Mutations in a nanobody against a Desulfurococcaceae CRM domain protein

The target was a CRM domain-containing protein from Desulfurococcaceae, possibly a single domain of it.

Target sequence: MRKKERKVGEVLSEPARVRLGKNGINENVLNEIKRHLDEEKIIKVKVLKSLIKMGYEVNQVAEEVASALNAEIIDVRGHTFTLRSKPKRS

Starting nanobody (both chains numbered sequentially, with no antibody scheme): QVQLQESGGGLVQPGGSLRLSCAASGSTFTPALMGWYRQPPGKQREWVATIFKSGNPSYADSVKGRFAISRDNAKNTVYLQMNDLKPEDTAVYYCNAYAEPRSSWGQGTQVTVSS

Backbone model:
């Protein structure tokens, strides 16, 4: 599905593209989210209960991941957050 | 580009402690995520611990309660305090820094836990 620009409403109503679990947040996970962002521009990420039980807060995870990937947070609800890619300057 | 230099590895008896350090240089940015990975003999490299710029850490199950990661953002340095070391902790420990658009790896420091 190249070319087709996804609408925010479509992403918010779909299942999460990436799930964050007890394996923690590390380089592999950030790279996975980055790949989806580069391809789809808008993706939803779910924070599984196993990660929340380890003491993570969804809002804080969203902020840290977005900062690490230079992405925009466009929604945080329940145990999910939605990211939108920003234009890169390099 | 970020360059990483590990230090603090060595030979230690079971139950002992070591502190690893890794300094990042060649960048004006504070890396968003820094961490430690290890490669045991004959095995693939595995994640050990990571820490966000905010100081929020994450640990692999095998090291929780024994290892503590911390960082000094002013020095772009990450630390790994390893306590109650076991023979299975023997590995080359690699430092990693994630600073978009890519990550950087150090050359590794050997940790050997042997009776």

All structures and binding effects described here were inferred by computation rather than observed in experiments.

Trial 1 made the mutation Tyr98Leu in CDR3 of the nanobody, and the variant ranked lower than the starting design. The tyrosine had rested against target Glu27, Leu30 and Leu69. With leucine, no reliable binding pose emerged, so its contacts could not be assessed. The smaller side chain may have been unable to cover this partly hydrophobic patch.

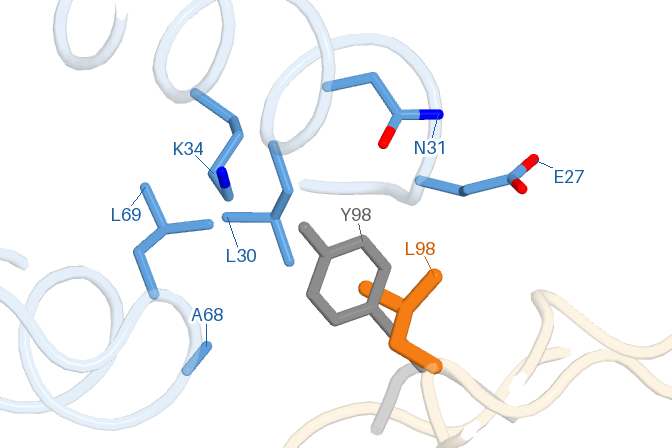
Tyr98Leu overlaid on the starting pose near target Glu27, Leu30 and Leu69, with the old side chain gray, the new one orange and target residues blue. In every panel, a dashed line is a polar contact in that particular model; the description keeps to bonds found in a majority of the models.

Trial 2, Ser58Leu in CDR2, ranked about level with the starting design, which remained the running best. Serine had hydrogen-bonded to target Tyr56, whereas leucine packed against target Gly24, Ile25 and Tyr56. Binder Trp47 and Thr50 also lost their packing with target Asn26. The added nonpolar contact may have roughly offset these losses.

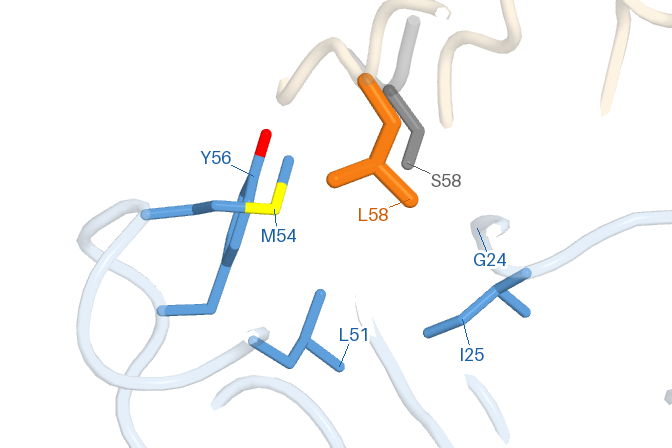
Ser58Leu with target Gly24, Ile25 and Tyr56.

Trial 3 combined Asn56Arg and Ser58Met in CDR2, giving a far better predicted binder that became the running best. Asn56 had touched and hydrogen-bonded to target Glu64. Arginine formed a salt bridge with that glutamate and also reached target Gln60. Methionine exchanged the serine's hydrogen bond for packing against target Gly24, Ile25, Leu51 and Tyr56.

The neighboring stretch of the binder engaged as well: Asp61 and Lys64 met target Met54, and the backbone hydrogen bond to target Tyr56 passed from Pro57 to Tyr59. Trp47 and Thr50 again lost their packing with target Asn26. Charge pairing and fuller hydrophobic contact were both plausible contributors, but the trial did not separate them.

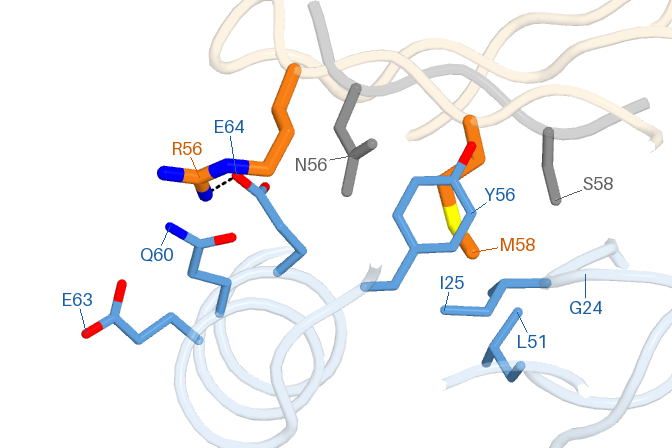
Asn56Arg and Ser58Met with target Ile25, Leu51, Tyr56, Gln60 and Glu64.

In trial 4, Glu100Asp in CDR3 left the ranking essentially unchanged and was not kept. Glutamate had lain against target Lys34, and the shorter aspartate kept that contact while adding a salt bridge. The lack of benefit suggested that either acid could serve beside this lysine.

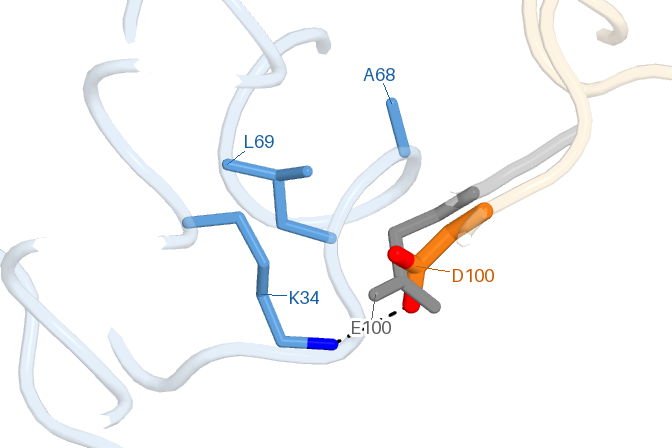
Glu100Asp with target Lys34, Ala68 and Leu69.

Phe52Val in CDR2, tested in trial 5, underperformed the running best in silico. Phenylalanine had spanned target Ile25 and Glu64, but valine reached only Glu64. Binder Leu33 picked up Ile25 and Arg56 met target Tyr56, while Ser54 lost its hydrogen bond to target Glu64 and Asp61 left target Met54. The large ring probably filled space that valine could not, and may have helped position the loop.

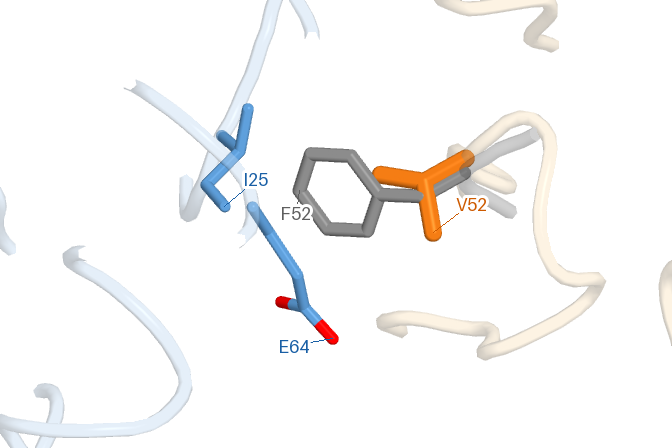
Phe52Val with target Ile25 and Glu64.

Trial 6 paired Thr50Trp with Tyr59Lys, both in CDR2, and produced a poorer predicted binder than the running best. Tryptophan preserved the threonine's hydrogen bond to the backbone of target Ile25 and added packing against Ile25 and Asn26. Lysine retained the main-chain hydrogen bond from position 59 to target Tyr56. These contacts did not explain the decline, and neither mutation could be singled out.

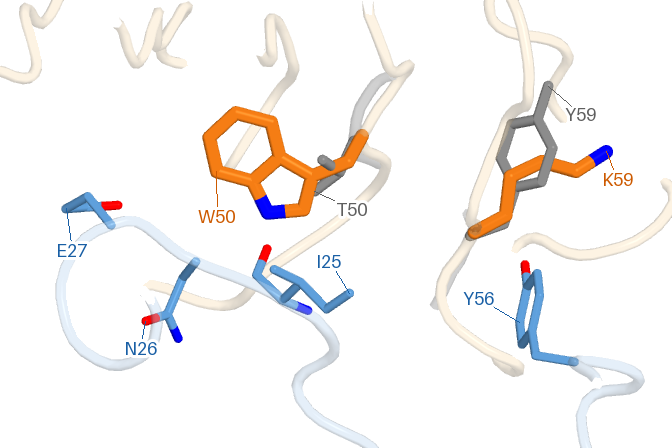
Thr50Trp and Tyr59Lys with target Ile25, Asn26 and Tyr56.

Trial 7 introduced Tyr98Leu into the design from trial 3, and it ranked lower here too. In this background tyrosine had contacted target Leu30 and Leu69. Leucine touched Glu27 and Leu30 but fell short of Leu69, and binder Trp105 lost its packing with target Glu27. Together with trial 1, this suggested that the reach of the aromatic ring mattered more than hydrophobicity alone.

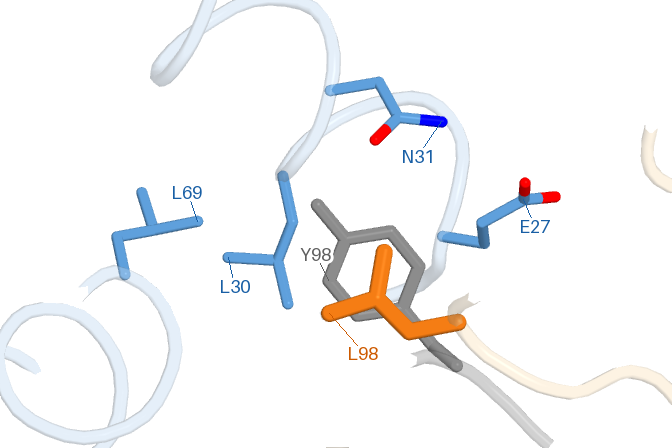
Tyr98Leu with target Glu27, Leu30 and Leu69.

With Met58Leu in trial 8, the design ranked far below the running best. Leucine kept the methionine's contacts with target Ile25, Leu51 and Tyr56 but lost Gly24. Binder Arg56 separated from target Gln60, Asp61 separated from target Met54, and the backbone hydrogen bond to target Tyr56 reverted from Tyr59 to Pro57.

This single mutation thus undid several contacts gained in trial 3. Unbranched, flexible methionine apparently fitted the site in a way that branched leucine did not, consistent with leucine offering no advantage over serine in trial 2.

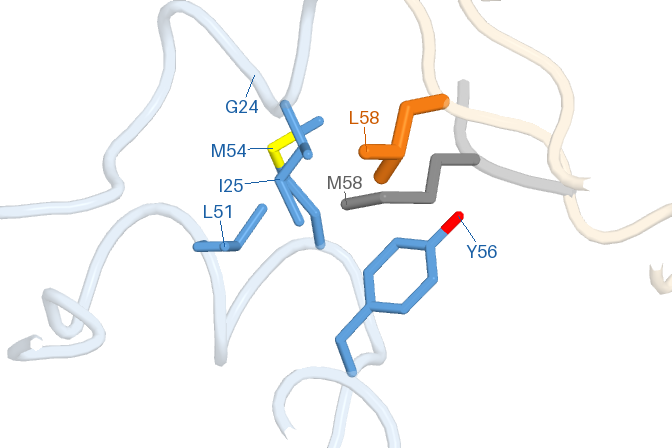
Met58Leu with target Gly24, Ile25, Leu51 and Tyr56.

Trial 9, Tyr59Phe, performed about as well as the running best in silico and was not adopted. Both residues hydrogen-bonded to target Tyr56 through their main chain, so the side-chain hydroxyl appeared dispensable.

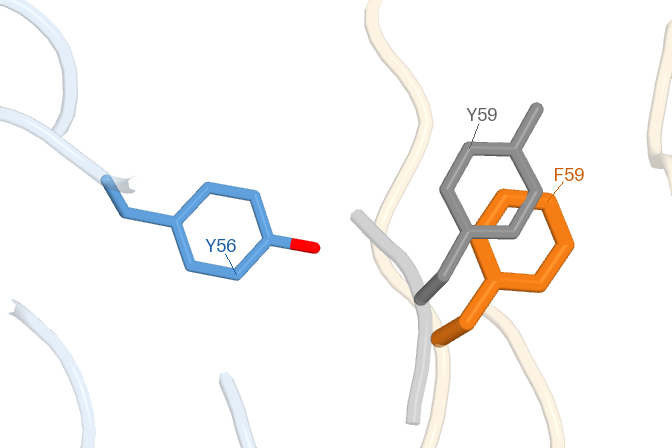
Tyr59Phe with target Tyr56.

In trial 10, the CDR2 mutation Ser54Asp yielded a poorer predicted binder. Serine had hydrogen-bonded to target Glu64, whereas aspartate placed a second negative charge close to it. Binder Arg56 lost its salt bridge and packing with that glutamate and met target Tyr56 instead, and Tyr59 lost its backbone hydrogen bond. Charge repulsion was the likely cause, and new contacts from binder Leu33 to target Ala68 and binder Trp47 to target Asn26 did not compensate.

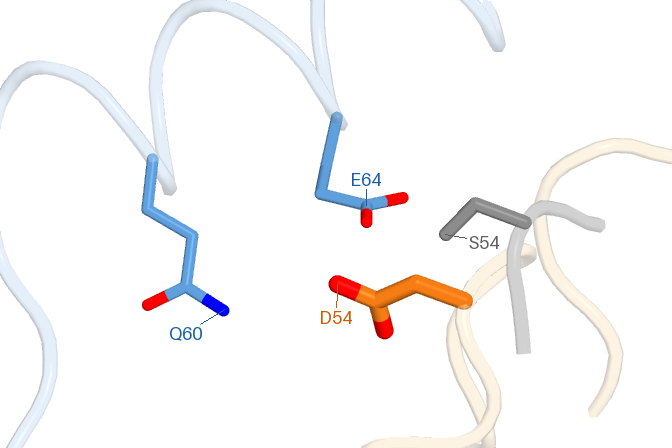
Ser54Asp with target Gln60 and Glu64.

Trial 11 made Phe52Asp and Pro57Gly together, and the variant underperformed the running best in silico by a wide margin. Phe52 had packed against target Ile25 and Glu64, while Pro57 had only grazed target Tyr56. The variant could not be placed on the target with confidence. An acid in place of the ring could have disturbed packing and repelled Glu64, and glycine could have loosened CDR2, but their effects were not separable.

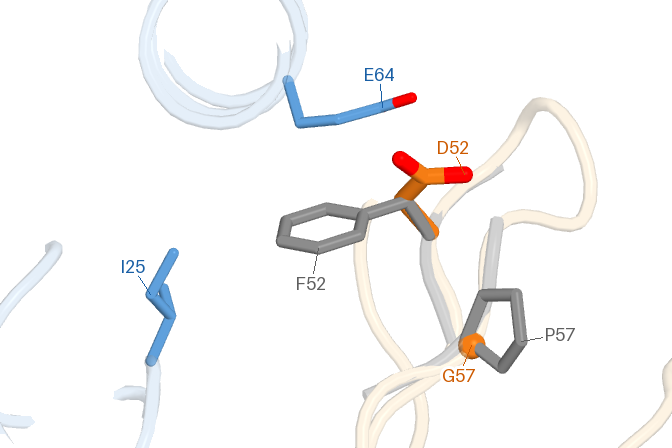
Phe52Asp and Pro57Gly superimposed on the earlier design's pose, with target Ile25 and Glu64.

The combination of Phe52Leu and Met58Arg in trial 12 ranked far lower than the running best. It replaced both of the CDR2 side chains that packed against target Ile25, and no dependable pose was obtained. Leucine offered less surface than phenylalanine, and arginine would have brought a charge to the largely nonpolar site by target Leu51 and Tyr56. Either change, or both, could have been responsible.

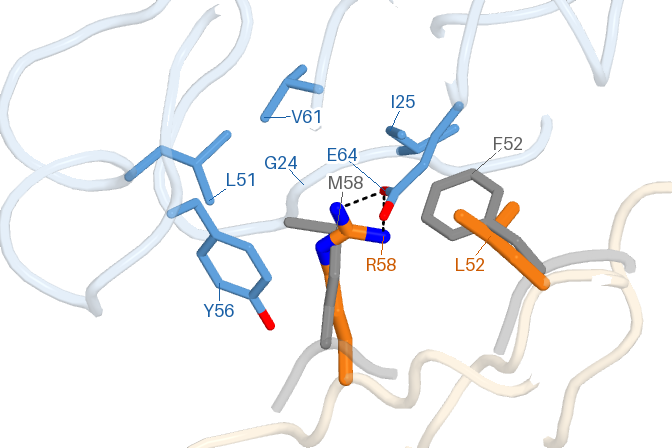
Phe52Leu and Met58Arg superimposed on the earlier design's pose, with target Ile25, Leu51, Tyr56 and Glu64.

Trial 13, Arg56Trp, outperformed the running best in silico by a large margin and replaced it. Arginine had contacted target Gln60 and formed a salt bridge with Glu64. Tryptophan gave up the salt bridge but packed against both residues and extended to target Tyr56 and Val61. Binder Phe52 also gained contact with target Ala68. Covering this helical surface with a broad aromatic ring seemed to be worth more than pairing with its charge.

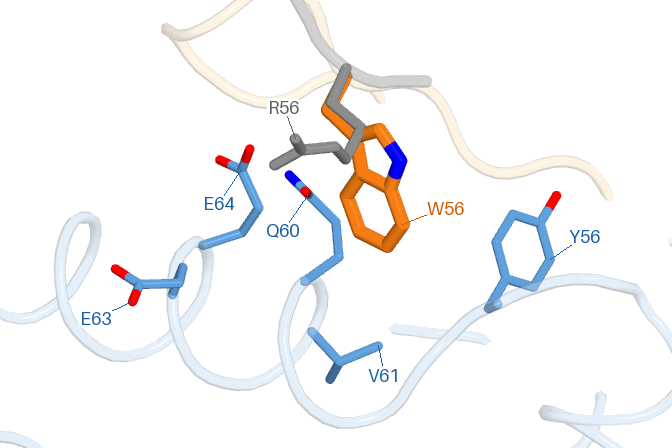
Arg56Trp with target Tyr56, Gln60, Val61 and Glu64.

In trial 14, Ala32Leu in CDR1 and Pro57Phe in CDR2 together gave a far poorer predicted binder than the new running best. Leucine touched target Ala68, as alanine had, and phenylalanine made as little contact with target Tyr56 as proline had. Binder Met58 picked up target Gly24, but Leu33 lost target Asn26, and Asn96 and Trp105 lost hydrogen bonds to target Glu27. The added bulk found no new partners and may have shifted the binder, although the responsible mutation was not identified.

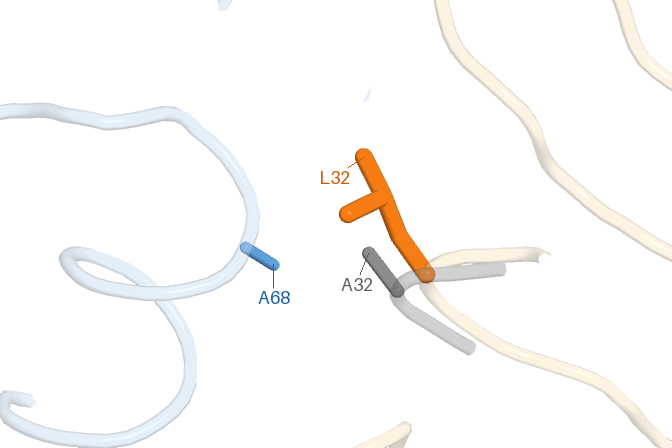
Ala32Leu with target Ala68.

Trial 15 combined Thr50Phe with Tyr98Asn and ranked far lower than the running best. Phenylalanine packed against target Ile25 and Asn26 but lacked the threonine's hydrogen bond to the Ile25 backbone. Asparagine retained the tyrosine's contact with target Glu27 and hydrogen bond to Asn31, and added a bond to the Glu27 backbone, but it lost Leu30 and Leu69.

Elsewhere, binder Met58 gained target Gly24, while Tyr37, Glu100 and Ser103 lost contacts with target Asn26, Lys34 and Glu27, respectively. Uncovering the two leucines was a plausible cost, given trial 7, but the change at position 50 may also have contributed.

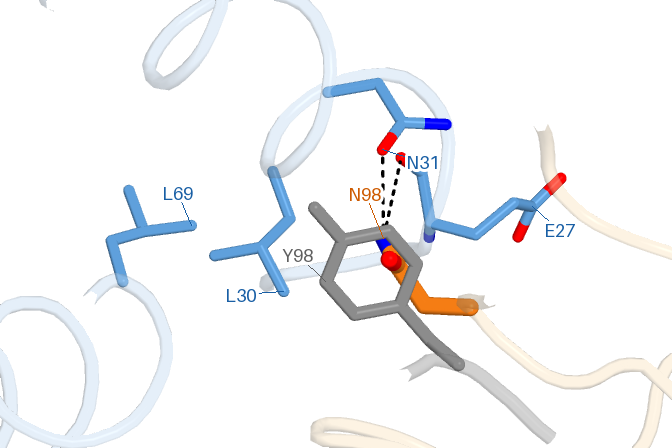
Tyr98Asn with target Glu27, Leu30, Asn31 and Leu69.

Trial 16 made Leu33Met in CDR1 and Ala99Val in CDR3. The variant ranked higher and became the running best. Leucine had touched target Asn26 and Leu30, whereas methionine touched only Leu30, and neither residue at position 99 made sustained contact with the target. Binder Tyr37 gained a hydrogen bond to the backbone of target Glu27, Trp47 met target Asn26, and Met58 met target Gly24. Binder Asn96 lost its hydrogen bond to target Glu27, and Tyr98 lost its contacts with target Glu27 and Asn31. The benefit may have been indirect, through a small reseating of the binder, and could not be assigned to either mutation.

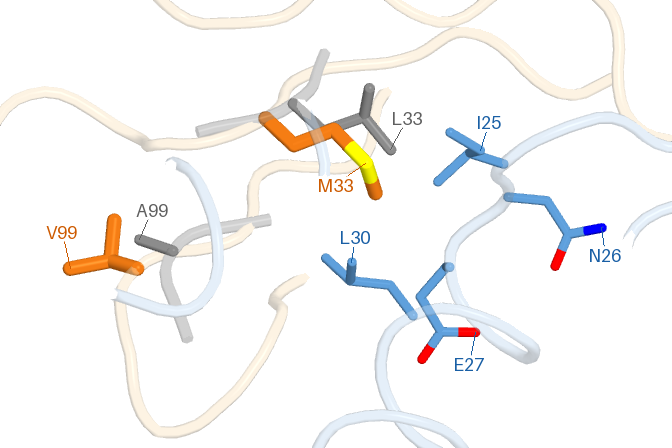
Leu33Met and Ala99Val with target Asn26, Glu27 and Leu30.

The design from trial 16 was the best overall, carrying Leu33Met, Asn56Trp, Ser58Met and Ala99Val relative to the start. It was a far better predicted binder than the starting nanobody, and its interface was modelled with confidence.

Final sequence: QVQLQESGGGLVQPGGSLRLSCAASGSTFTPAMMGWYRQPPGKQREWVATIFKSGWPMYADSVKGRFAISRDNAKNTVYLQMNDLKPEDTAVYYCNAYVEPRSSWGQGTQVTVSS

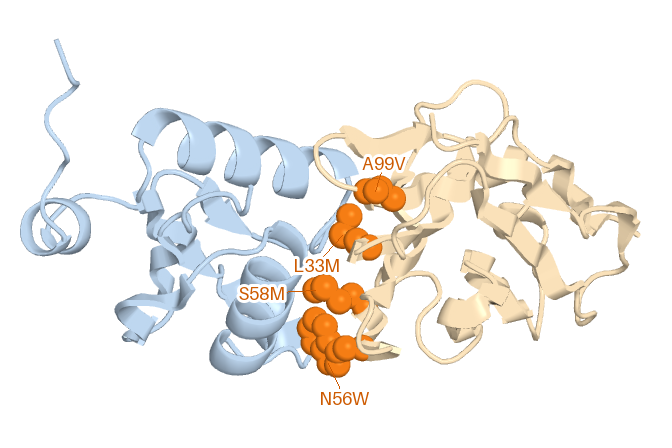
The final complex, with the target pale blue, the binder pale orange and side chains that differ from the start shown as orange spheres.

Overall, the predictions favored large, well-fitted nonpolar side chains, especially in CDR2. These were tryptophan at binder position 56 against target Tyr56, Gln60, Val61 and Glu64; methionine at 58 against target Gly24, Ile25, Leu51 and Tyr56; and phenylalanine at 52 against target Ile25, Glu64 and Ala68. In CDR3, they favored tyrosine at 98, spanning target Leu30 and Leu69. Around these, a neutral serine at binder position 54 suited target Glu64, and Thr50 supplied a hydrogen bond to the target backbone. Binder Tyr37 and Trp47 contacted the target stretch from Asn23 to Glu27. Position 100 accepted either acid, position 59 accepted tyrosine or phenylalanine, and Met33 and Val99 were supported as a pair.

The predictions disfavored smaller side chains at binder positions 52 and 98, leucine in place of methionine at 58, and a negative charge at 54. Aromatic residues at 50, leucine at 32, arginine at 58, lysine at 59 and replacements of Pro57 appeared only in lower-ranking pairs, so the case against each was less certain.